User: The target is large ribosomal subunit protein uL14: MIGLKAKIPRSLGTASRIHCADNTGAKVVEIISVKKYRGVKNRHPRAGIGDMIIASVKKGTPEMRKQIVTGVVIRQKKEFRRPDGIRVSFEDNAVVLIDETGIPKGSEIKGPVARELANRFPKITSTATIVV

The starting binder is a nanobody: QVKLEESGGGLVQAGGSLRLSCAASERIDDLGVMAWFRQAPGAEREFVAVIVWSNGKAYYADSVKGRFTISRDNAKVTVYLQMNNLKREDTAVYFCAVYDFINPGSPLPVQRYWGQGTQVTVSS

Co-folded model of the target and the binder:
Amino acid sequence: MIGLKAKIPRSLGTASRIHCADNTGAKVVEIISVKKYRGVKNRHPRAGIGDMIIASVKKGTPEMRKQIVTGVVIRQKKEFRRPDGIRVSFEDNAVVLIDETGIPKGSEIKGPVARELANRFPKITSTATIVV
Amino acid sequence: QVKLEESGGGLVQAGGSLRLSCAASERIDDLGVMAWFRQAPGAEREFVAVIVWSNGKAYYADSVKGRFTISRDNAKVTVYLQMNNLKREDTAVYFCAVYDFINPGSPLPVQRYWGQGTQVTVSS
Repeated sequence: MIGLKAKIPRSLGTASRIHCADNTGAKVVEIISVKKYRGVKNRHPRAGIGDMIIASVKKGTPEMRKQIVTGVVIRQKKEFRRPDGIRVSFEDNAVVLIDETGIPKGSEIKGPVARELANRFPKITSTATIVV
Repeated sequence: QVKLEESGGGLVQAGGSLRLSCAASERIDDLGVMAWFRQAPGAEREFVAVIVWSNGKAYYADSVKGRFTISRDNAKVTVYLQMNNLKREDTAVYFCAVYDFINPGSPLPVQRYWGQGTQVTVSS
């Protein structure tokens, strides 16, 4: 019997550049830090689908490029395995920006959102056109 | 409630150097970040530099990379910005900021705190 949760490898390190999939004006962000996970004093946090990040905006509107933003990873290229045995990978690594309350800053999300976000980030999945 | 106090601003000639300091009133979470922003007259506040508290890894805006260095002192809960080879376009009010993922007294996932700012003026 396979477990009820996907096992998501966290492959995105600090300084990784990822696509911003919303309509906030940010296009590419660079990961600065990842929300703390339980564990020992690891000093090189990594992110995967469902993880919150702090990032700088590297491409986008001039106003957005001057910002530090918070986001949630919605897609990753690194393959992961779902409980039913299906292997999933996305064509890109992508993030959606959130405000300080965890609500999406944009009104649209381009491309699919991993279903693994549904429990922790229902506002993101409800904003998404496609959840896979 | 983290309070931030910047210091070290002033008037300096182009090509000169300044060192800014920002002291936090409370410890910052290990995965939190401290950052410097700046705001020139008539402009929006813009990112300058950021440092991850736990490991000291630093990131810079393109406009200051190679000239500015951010660093931290864990014991004093203080972040520094060493600004070398200053240019007239570096003239601004410099603000310290903290981004904290978890705050026991707050239900919010990310807390952001600002300092009052310190003026840096670069003359020709």

Where do they meet?

Model: Mostly on the target's strands, where Ile32, Ile54 and Ile68 form a hydrophobic patch. The binder covers it with Val33 from CDR1, Val50, Val52 and Tyr59 from CDR2, Tyr99 and Phe101 from CDR3, and framework residues Phe37 and Phe47. Around the patch lies a more polar rim, including target Lys35, Lys36, Lys66 and Glu100. All structures and outcomes here are a model's predictions, plausible but not verified by measurement.

User: Can you tell me whether Tyr99Arg improves or worsens binding?

Model: It is predicted to worsen it greatly. Binder Tyr99 rests against target Ile68, and with arginine there is no reliable placement of the binder. A charged group probably makes a poor substitute for an aromatic ring beside this hydrophobic patch. The starting sequence remains the working design, the one each replacement is made in and compared with.

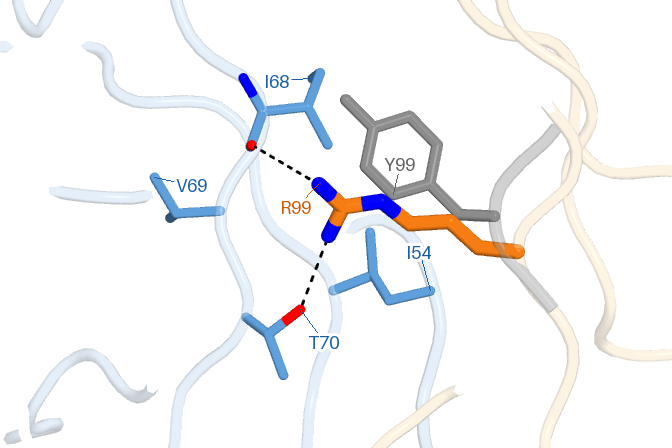
Tyr99Arg, with the old side chain gray, the new one orange, and target Ile54, Ile68, Val69 and Thr70 blue. In every panel, a dashed line is a polar contact in that particular model; a bond that most other predictions lack is treated as absent in the text.

User: Would the Val52Gly variant be a stronger or a weaker candidate?

Model: Neither; it is modelled as about equivalent, so valine stays. Binder Val52 touches target Ile32, whereas glycine has no lasting contact. Elsewhere, binder Leu31 gains packing against target Pro45, and binder Phe47 against target Lys66, which may offset the loss.

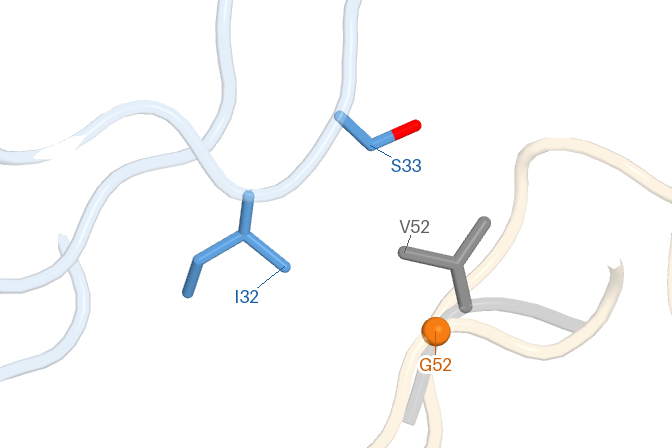
Val52Gly, shown with target Ile32 and Ser33.

User: Should I expect Asn55Thr to boost binding?

Model: No, expect no real change. Asn55 in the binder's CDR2 hydrogen-bonds to the backbone of target Arg43, and threonine gives that up without finding another partner. The bond seems to be worth little, perhaps because water can replace it. Asparagine stays.

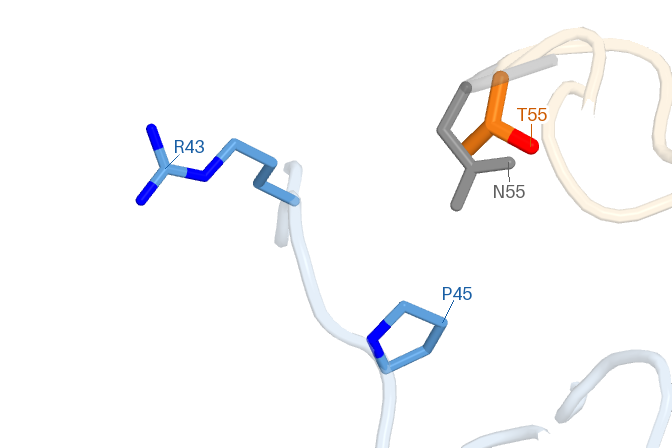
Asn55Thr, shown with target Arg43 and Pro45.

User: Does Val33Leu improve or worsen binding?

Model: Neither; the prediction is neutral. Binder Val33 lies against target Ile54, and the longer leucine also reaches target Ile32 and Ser33. However, binder Val52, Phe101 and Val110 lose touch with target Ile32, Ser33 and Thr70, respectively. The added bulk appears merely to redistribute the packing, and it is not kept.

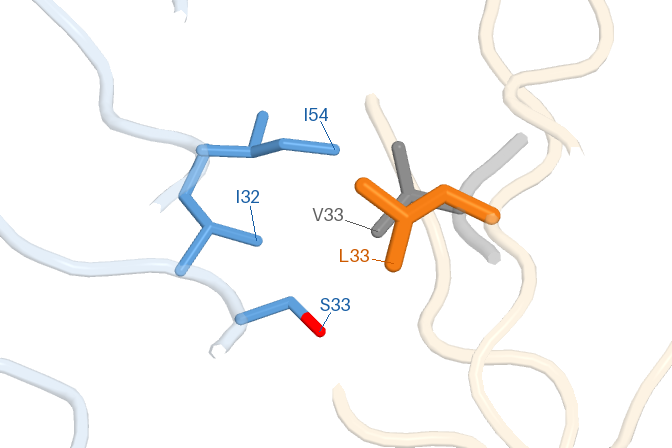
Val33Leu, shown with target Ile32, Ser33 and Ile54.

User: Would Ser54Gly make a stronger or a weaker candidate?

Model: Stronger, according to the prediction, so it enters the working design. Neither serine nor glycine at this CDR2 position holds on to the target, although binder Leu31 now meets target Pro45. Glycine may let the loop adopt a more comfortable backbone shape, but direct contacts do not explain the gain.

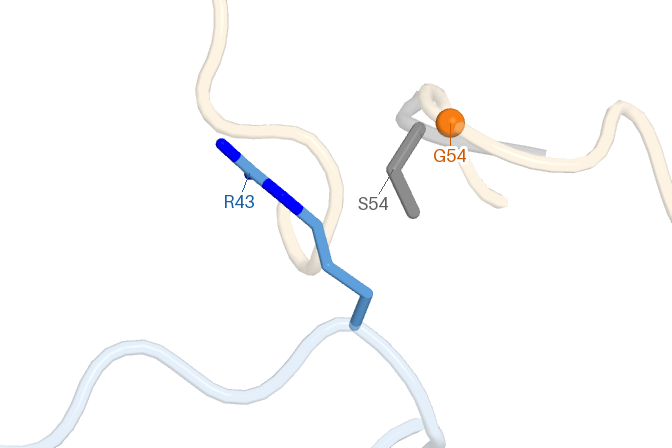
Ser54Gly, shown with target Arg43.

User: Should I expect a boost from Pro104Ala?

Model: No, expect much the same binding. Pro104 in the binder's CDR3 has no persistent contact, and alanine only grazes target Lys36. Neither the rigid ring nor the small methyl group seems important to the interface, and proline stays.

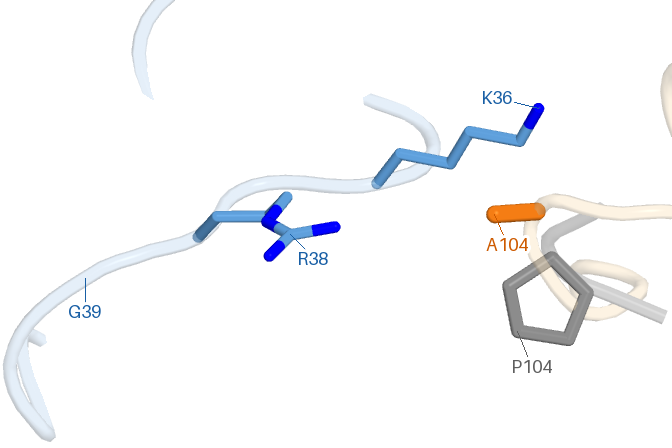
Pro104Ala, shown with target Lys36, Arg38 and Gly39.

User: Can you tell me whether Leu31Asp helps or hurts?

Model: It helps predicted binding and is carried forward. Leu31 in the binder's CDR1 makes a backbone hydrogen bond to target Ser33 and leans on target Pro45. Aspartate keeps the bond, trades Pro45 for packing against target Lys36, and hydrogen-bonds to that lysine's backbone. A short, negative hydrogen-bond acceptor plausibly suits this lysine-bearing loop. Elsewhere, binder Phe101 gains contact with target Met52 and Ile53, while binder Leu108 loses a backbone hydrogen bond to target Lys35.

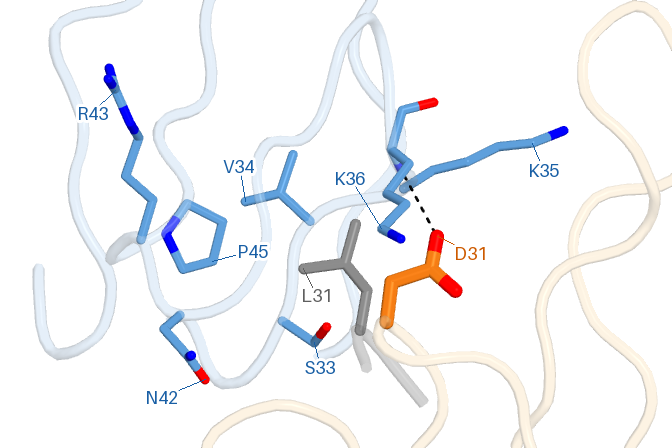
Leu31Asp, shown with target residues including Ser33, Lys35, Lys36 and Pro45.

User: Would the Arg112Leu variant be stronger or weaker?

Model: Neither; it is computed to be about equivalent and is not adopted. Arg112 in the binder's CDR3 forms a salt bridge with target Glu100, while leucine makes no lasting contact. Binder Tyr99 gains packing against target Ile54, which may compensate, or the bridge may simply contribute little.

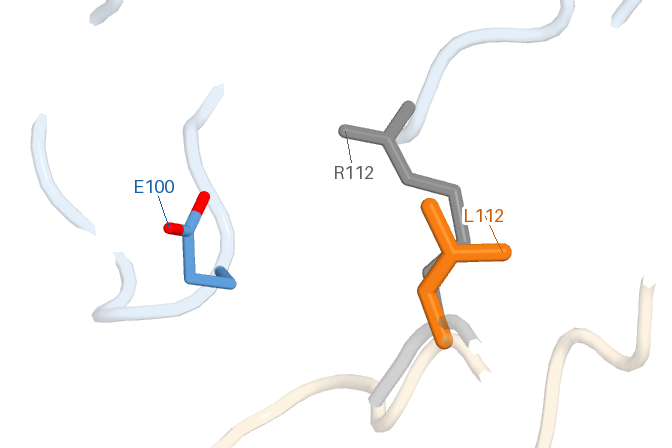
Arg112Leu, shown with target Glu100.

User: Is Asn55Tyr likely to boost binding?

Model: No, little change is expected. In the current working design, binder Asn55 has no stable target contact. Tyrosine hydrogen-bonds to the backbone of target Arg43 and rests on target Pro45, yet is no more useful than threonine. The position appears tolerant, and asparagine stays.

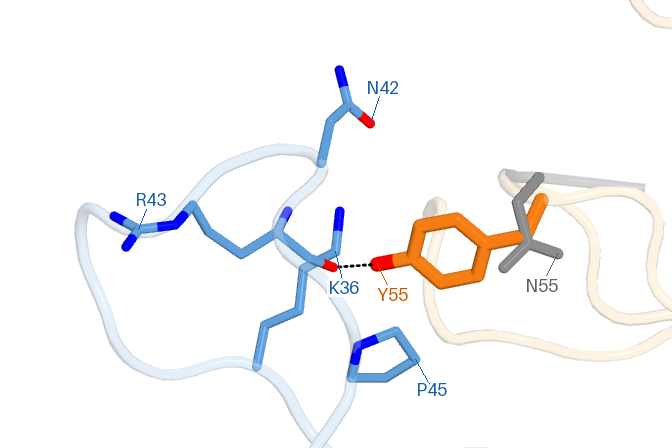
Asn55Tyr, shown with target Lys36, Asn42, Arg43 and Pro45.

User: Does Pro109Ala improve or worsen binding?

Model: It improves it in the model, and joins the working design. Pro109 in the binder's CDR3 presses against target Ile98, Glu100, Thr101 and Gly102. Alanine only brushes target Met52, Glu100, Thr101 and Gly102, and the salt bridge from binder Arg112 to target Glu100 disappears. Lighter contact does not itself explain a gain; possibly removing proline's ring relieves crowding or backbone strain.

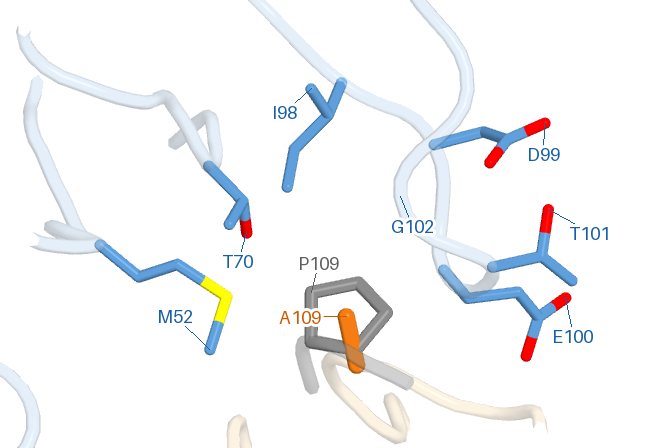
Pro109Ala, shown with target Met52, Thr70 and Ile98 through Gly102.

User: With that alanine in place, would Arg112Leu be stronger or weaker?

Model: Neither; it again looks equivalent in the prediction. Binder Arg112 now has no regular partner, while leucine makes a backbone hydrogen bond to target Glu100. Binder Tyr99 also bonds to the backbone of target Ile68, and binder Val110 meets target Glu100. In exchange, binder Lys57 loses its hydrogen bond to target Thr14, and binder Tyr59 leaves target Ala15. These shifts may cancel, and arginine stays.

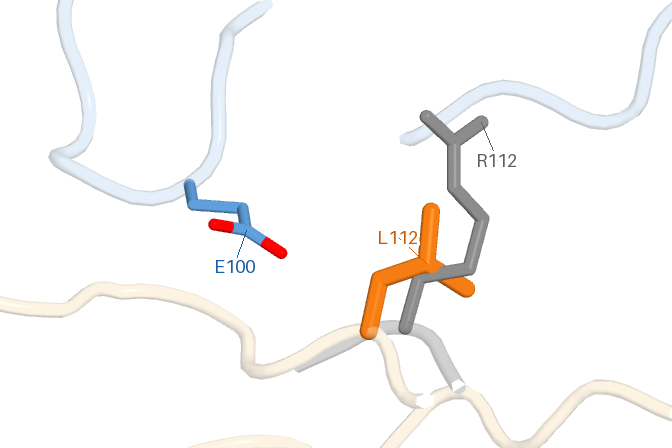
Arg112Leu, drawn with target Glu100.

User: Should I expect Val110Ile to boost binding?

Model: No, expect it to stay about level. Val110 in the binder's CDR3 sits against target Thr70. Isoleucine preserves that, reaches target Ile54 and Glu100, and forms a hydrogen bond between its backbone and that of Glu100. The bond from binder Lys57 to target Thr14 is lost. There seems to be room for the extra carbon but no net reward, so valine stays.

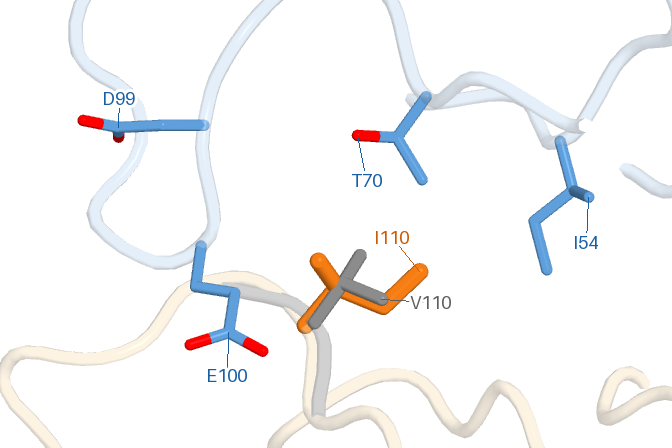
Val110Ile, shown with target Ile54, Thr70, Asp99 and Glu100.

User: Can you tell me whether Gln111Lys improves or worsens binding to the target?

Model: Neither; this step is predicted to be neutral and is not kept. Both residues at this CDR3 position only skim target Glu100, though binder Arg112 gains a backbone hydrogen bond to it. Placing a positive charge loosely near that glutamate is apparently not enough.

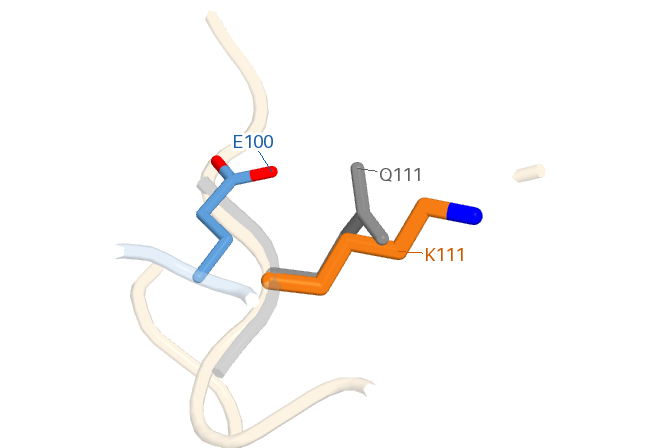
Gln111Lys, shown with target Glu100.

User: Would Pro107His give a stronger or a weaker candidate?

Model: Neither; modelled binding is about the same. Pro107 in the binder's CDR3 has only marginal contact with target Thr101, and histidine is similarly remote from target Glu100 and Thr101. The side chain is probably too peripheral to matter much, and proline stays.

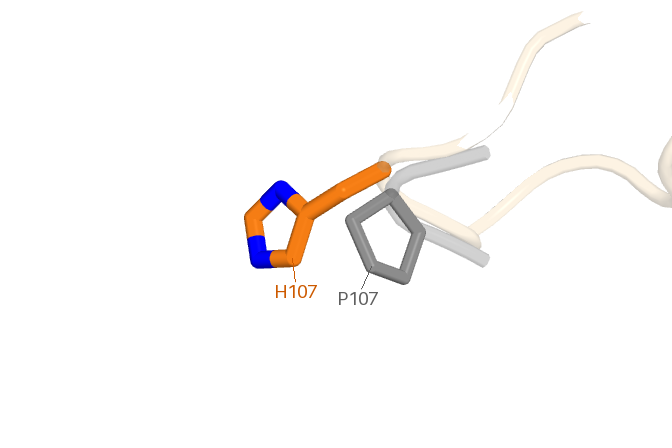
Pro107His, with no target residue close enough to be drawn.

User: Should I expect a boost from Asp31Phe?

Model: No, expect a decline. Phenylalanine keeps the backbone hydrogen bond to target Ser33 and the packing against target Lys36, and adds target Pro45, but its ring cannot bond to the Lys36 backbone. Binder Lys57, Tyr59 and Phe101 also lose target Thr14, Ala15 and Ile53, respectively. A backbone hydrogen bond from binder Pro107 to target Lys35 and a restored salt bridge from binder Arg112 to target Glu100 apparently fail to compensate. Aspartate stays.

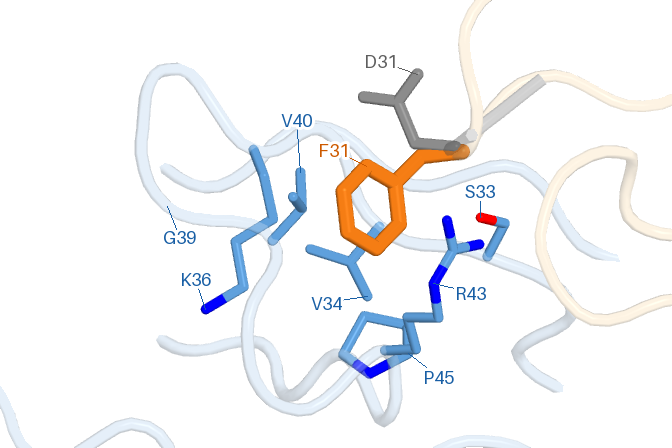
Asp31Phe, shown with target residues including Ser33, Lys36 and Pro45.

User: Can you tell me whether Val110Gly improves or worsens binding?

Model: It worsens predicted binding, so valine is retained. Glycine gives up valine's packing against target Thr70 and scarcely reaches target Glu100, while binder Tyr59 loses target Ala15. Since isoleucine is tolerated, the position probably needs a branched hydrophobic side chain to fill the space or steady the loop.

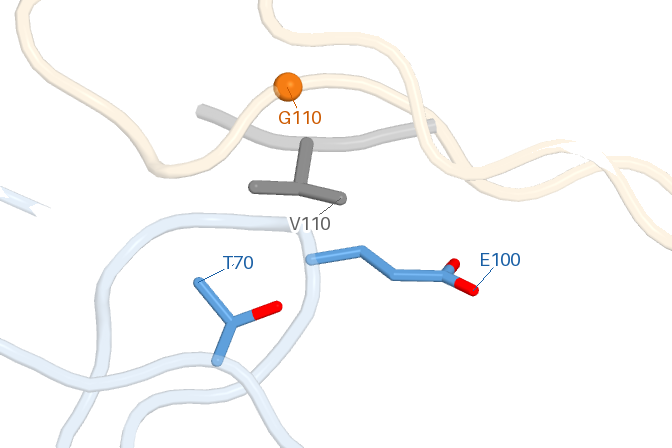
Val110Gly, shown with target Thr70 and Glu100.

User: Would the Asp31Leu variant be stronger or weaker?

Model: Much weaker, the model suggests, so aspartate stays. Like phenylalanine, leucine keeps the backbone bond to target Ser33 and lies against target Lys36 and Pro45, but lacks the hydrogen bond to the Lys36 backbone. Binder Lys57 also loses its bond to target Thr14. Both hydrophobic residues fall short of aspartate, which suggests that polarity or charge matters more here than covering Pro45.

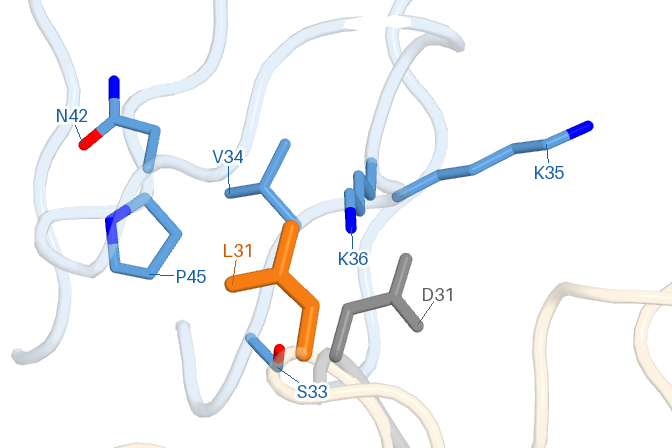
Asp31Leu, shown with target residues including Ser33, Lys35, Lys36 and Pro45.

User: Should I expect Leu108Asn to boost binding?

Model: No, expect no appreciable change. Leu108 in the binder's CDR3 only grazes target Glu100 and Thr101. Asparagine makes a backbone-to-backbone hydrogen bond with target Gly102, bonds to both the backbone and side chain of target Arg120, and rests against target Phe121. Losing the bond from binder Lys57 to target Thr14, along with the cost of stripping water from polar groups, may cancel those gains. Leucine stays.

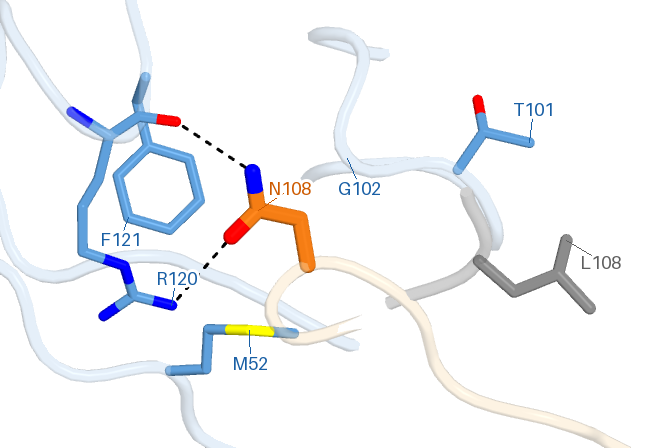
Leu108Asn, with the old binder laid onto the new pose, shown with target Met52, Thr101, Gly102, Arg120 and Phe121.

User: Which design comes out best overall?

Model: The one carrying Leu31Asp + Ser54Gly + Pro109Ala. It is predicted to be a far better candidate than the start, and its interface is modelled with confidence.

Its sequence is: QVKLEESGGGLVQAGGSLRLSCAASERIDDDGVMAWFRQAPGAEREFVAVIVWGNGKAYYADSVKGRFTISRDNAKVTVYLQMNNLKREDTAVYFCAVYDFINPGSPLAVQRYWGQGTQVTVSS

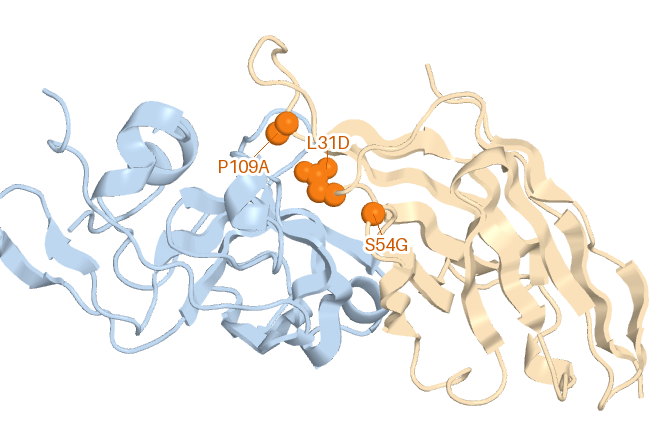
The whole final complex, with the target pale blue, the binder pale orange, and side chains that differ from the start as orange spheres.

User: What does this target want from a binder?

Model: The predictions favor hydrophobic and aromatic cover over the strands. Binder Phe37, Phe47, Val50 and Tyr99 meet target Ile68; binder Val33 and Phe101 meet target Ile54; and binder Val50, Val52 and Tyr59 meet target Ile32. Most of these positions are not varied here, so their importance is inferred from contacts, and Val52 appears dispensable. At binder position 110, valine or isoleucine is favored against target Thr70.

At the rim, the predictions favor aspartate at binder position 31, bonded to the backbone of target Lys36, while neighboring binder Asp30 forms a salt bridge with that lysine. Backbone hydrogen bonds also link binder Phe47 to target Lys66 and binder Ile102 to target Lys35. Glycine at binder position 54 and alanine at 109 are favored despite little or no contact, perhaps through loop shape.

They argue against arginine at binder position 99, leucine or phenylalanine at 31, and glycine at 110. Extra hydrogen bonds or salt bridges from binder positions 55, 108 and 112 bring no clear predicted benefit, so a new contact is best judged together with what shifts across the rest of the interface.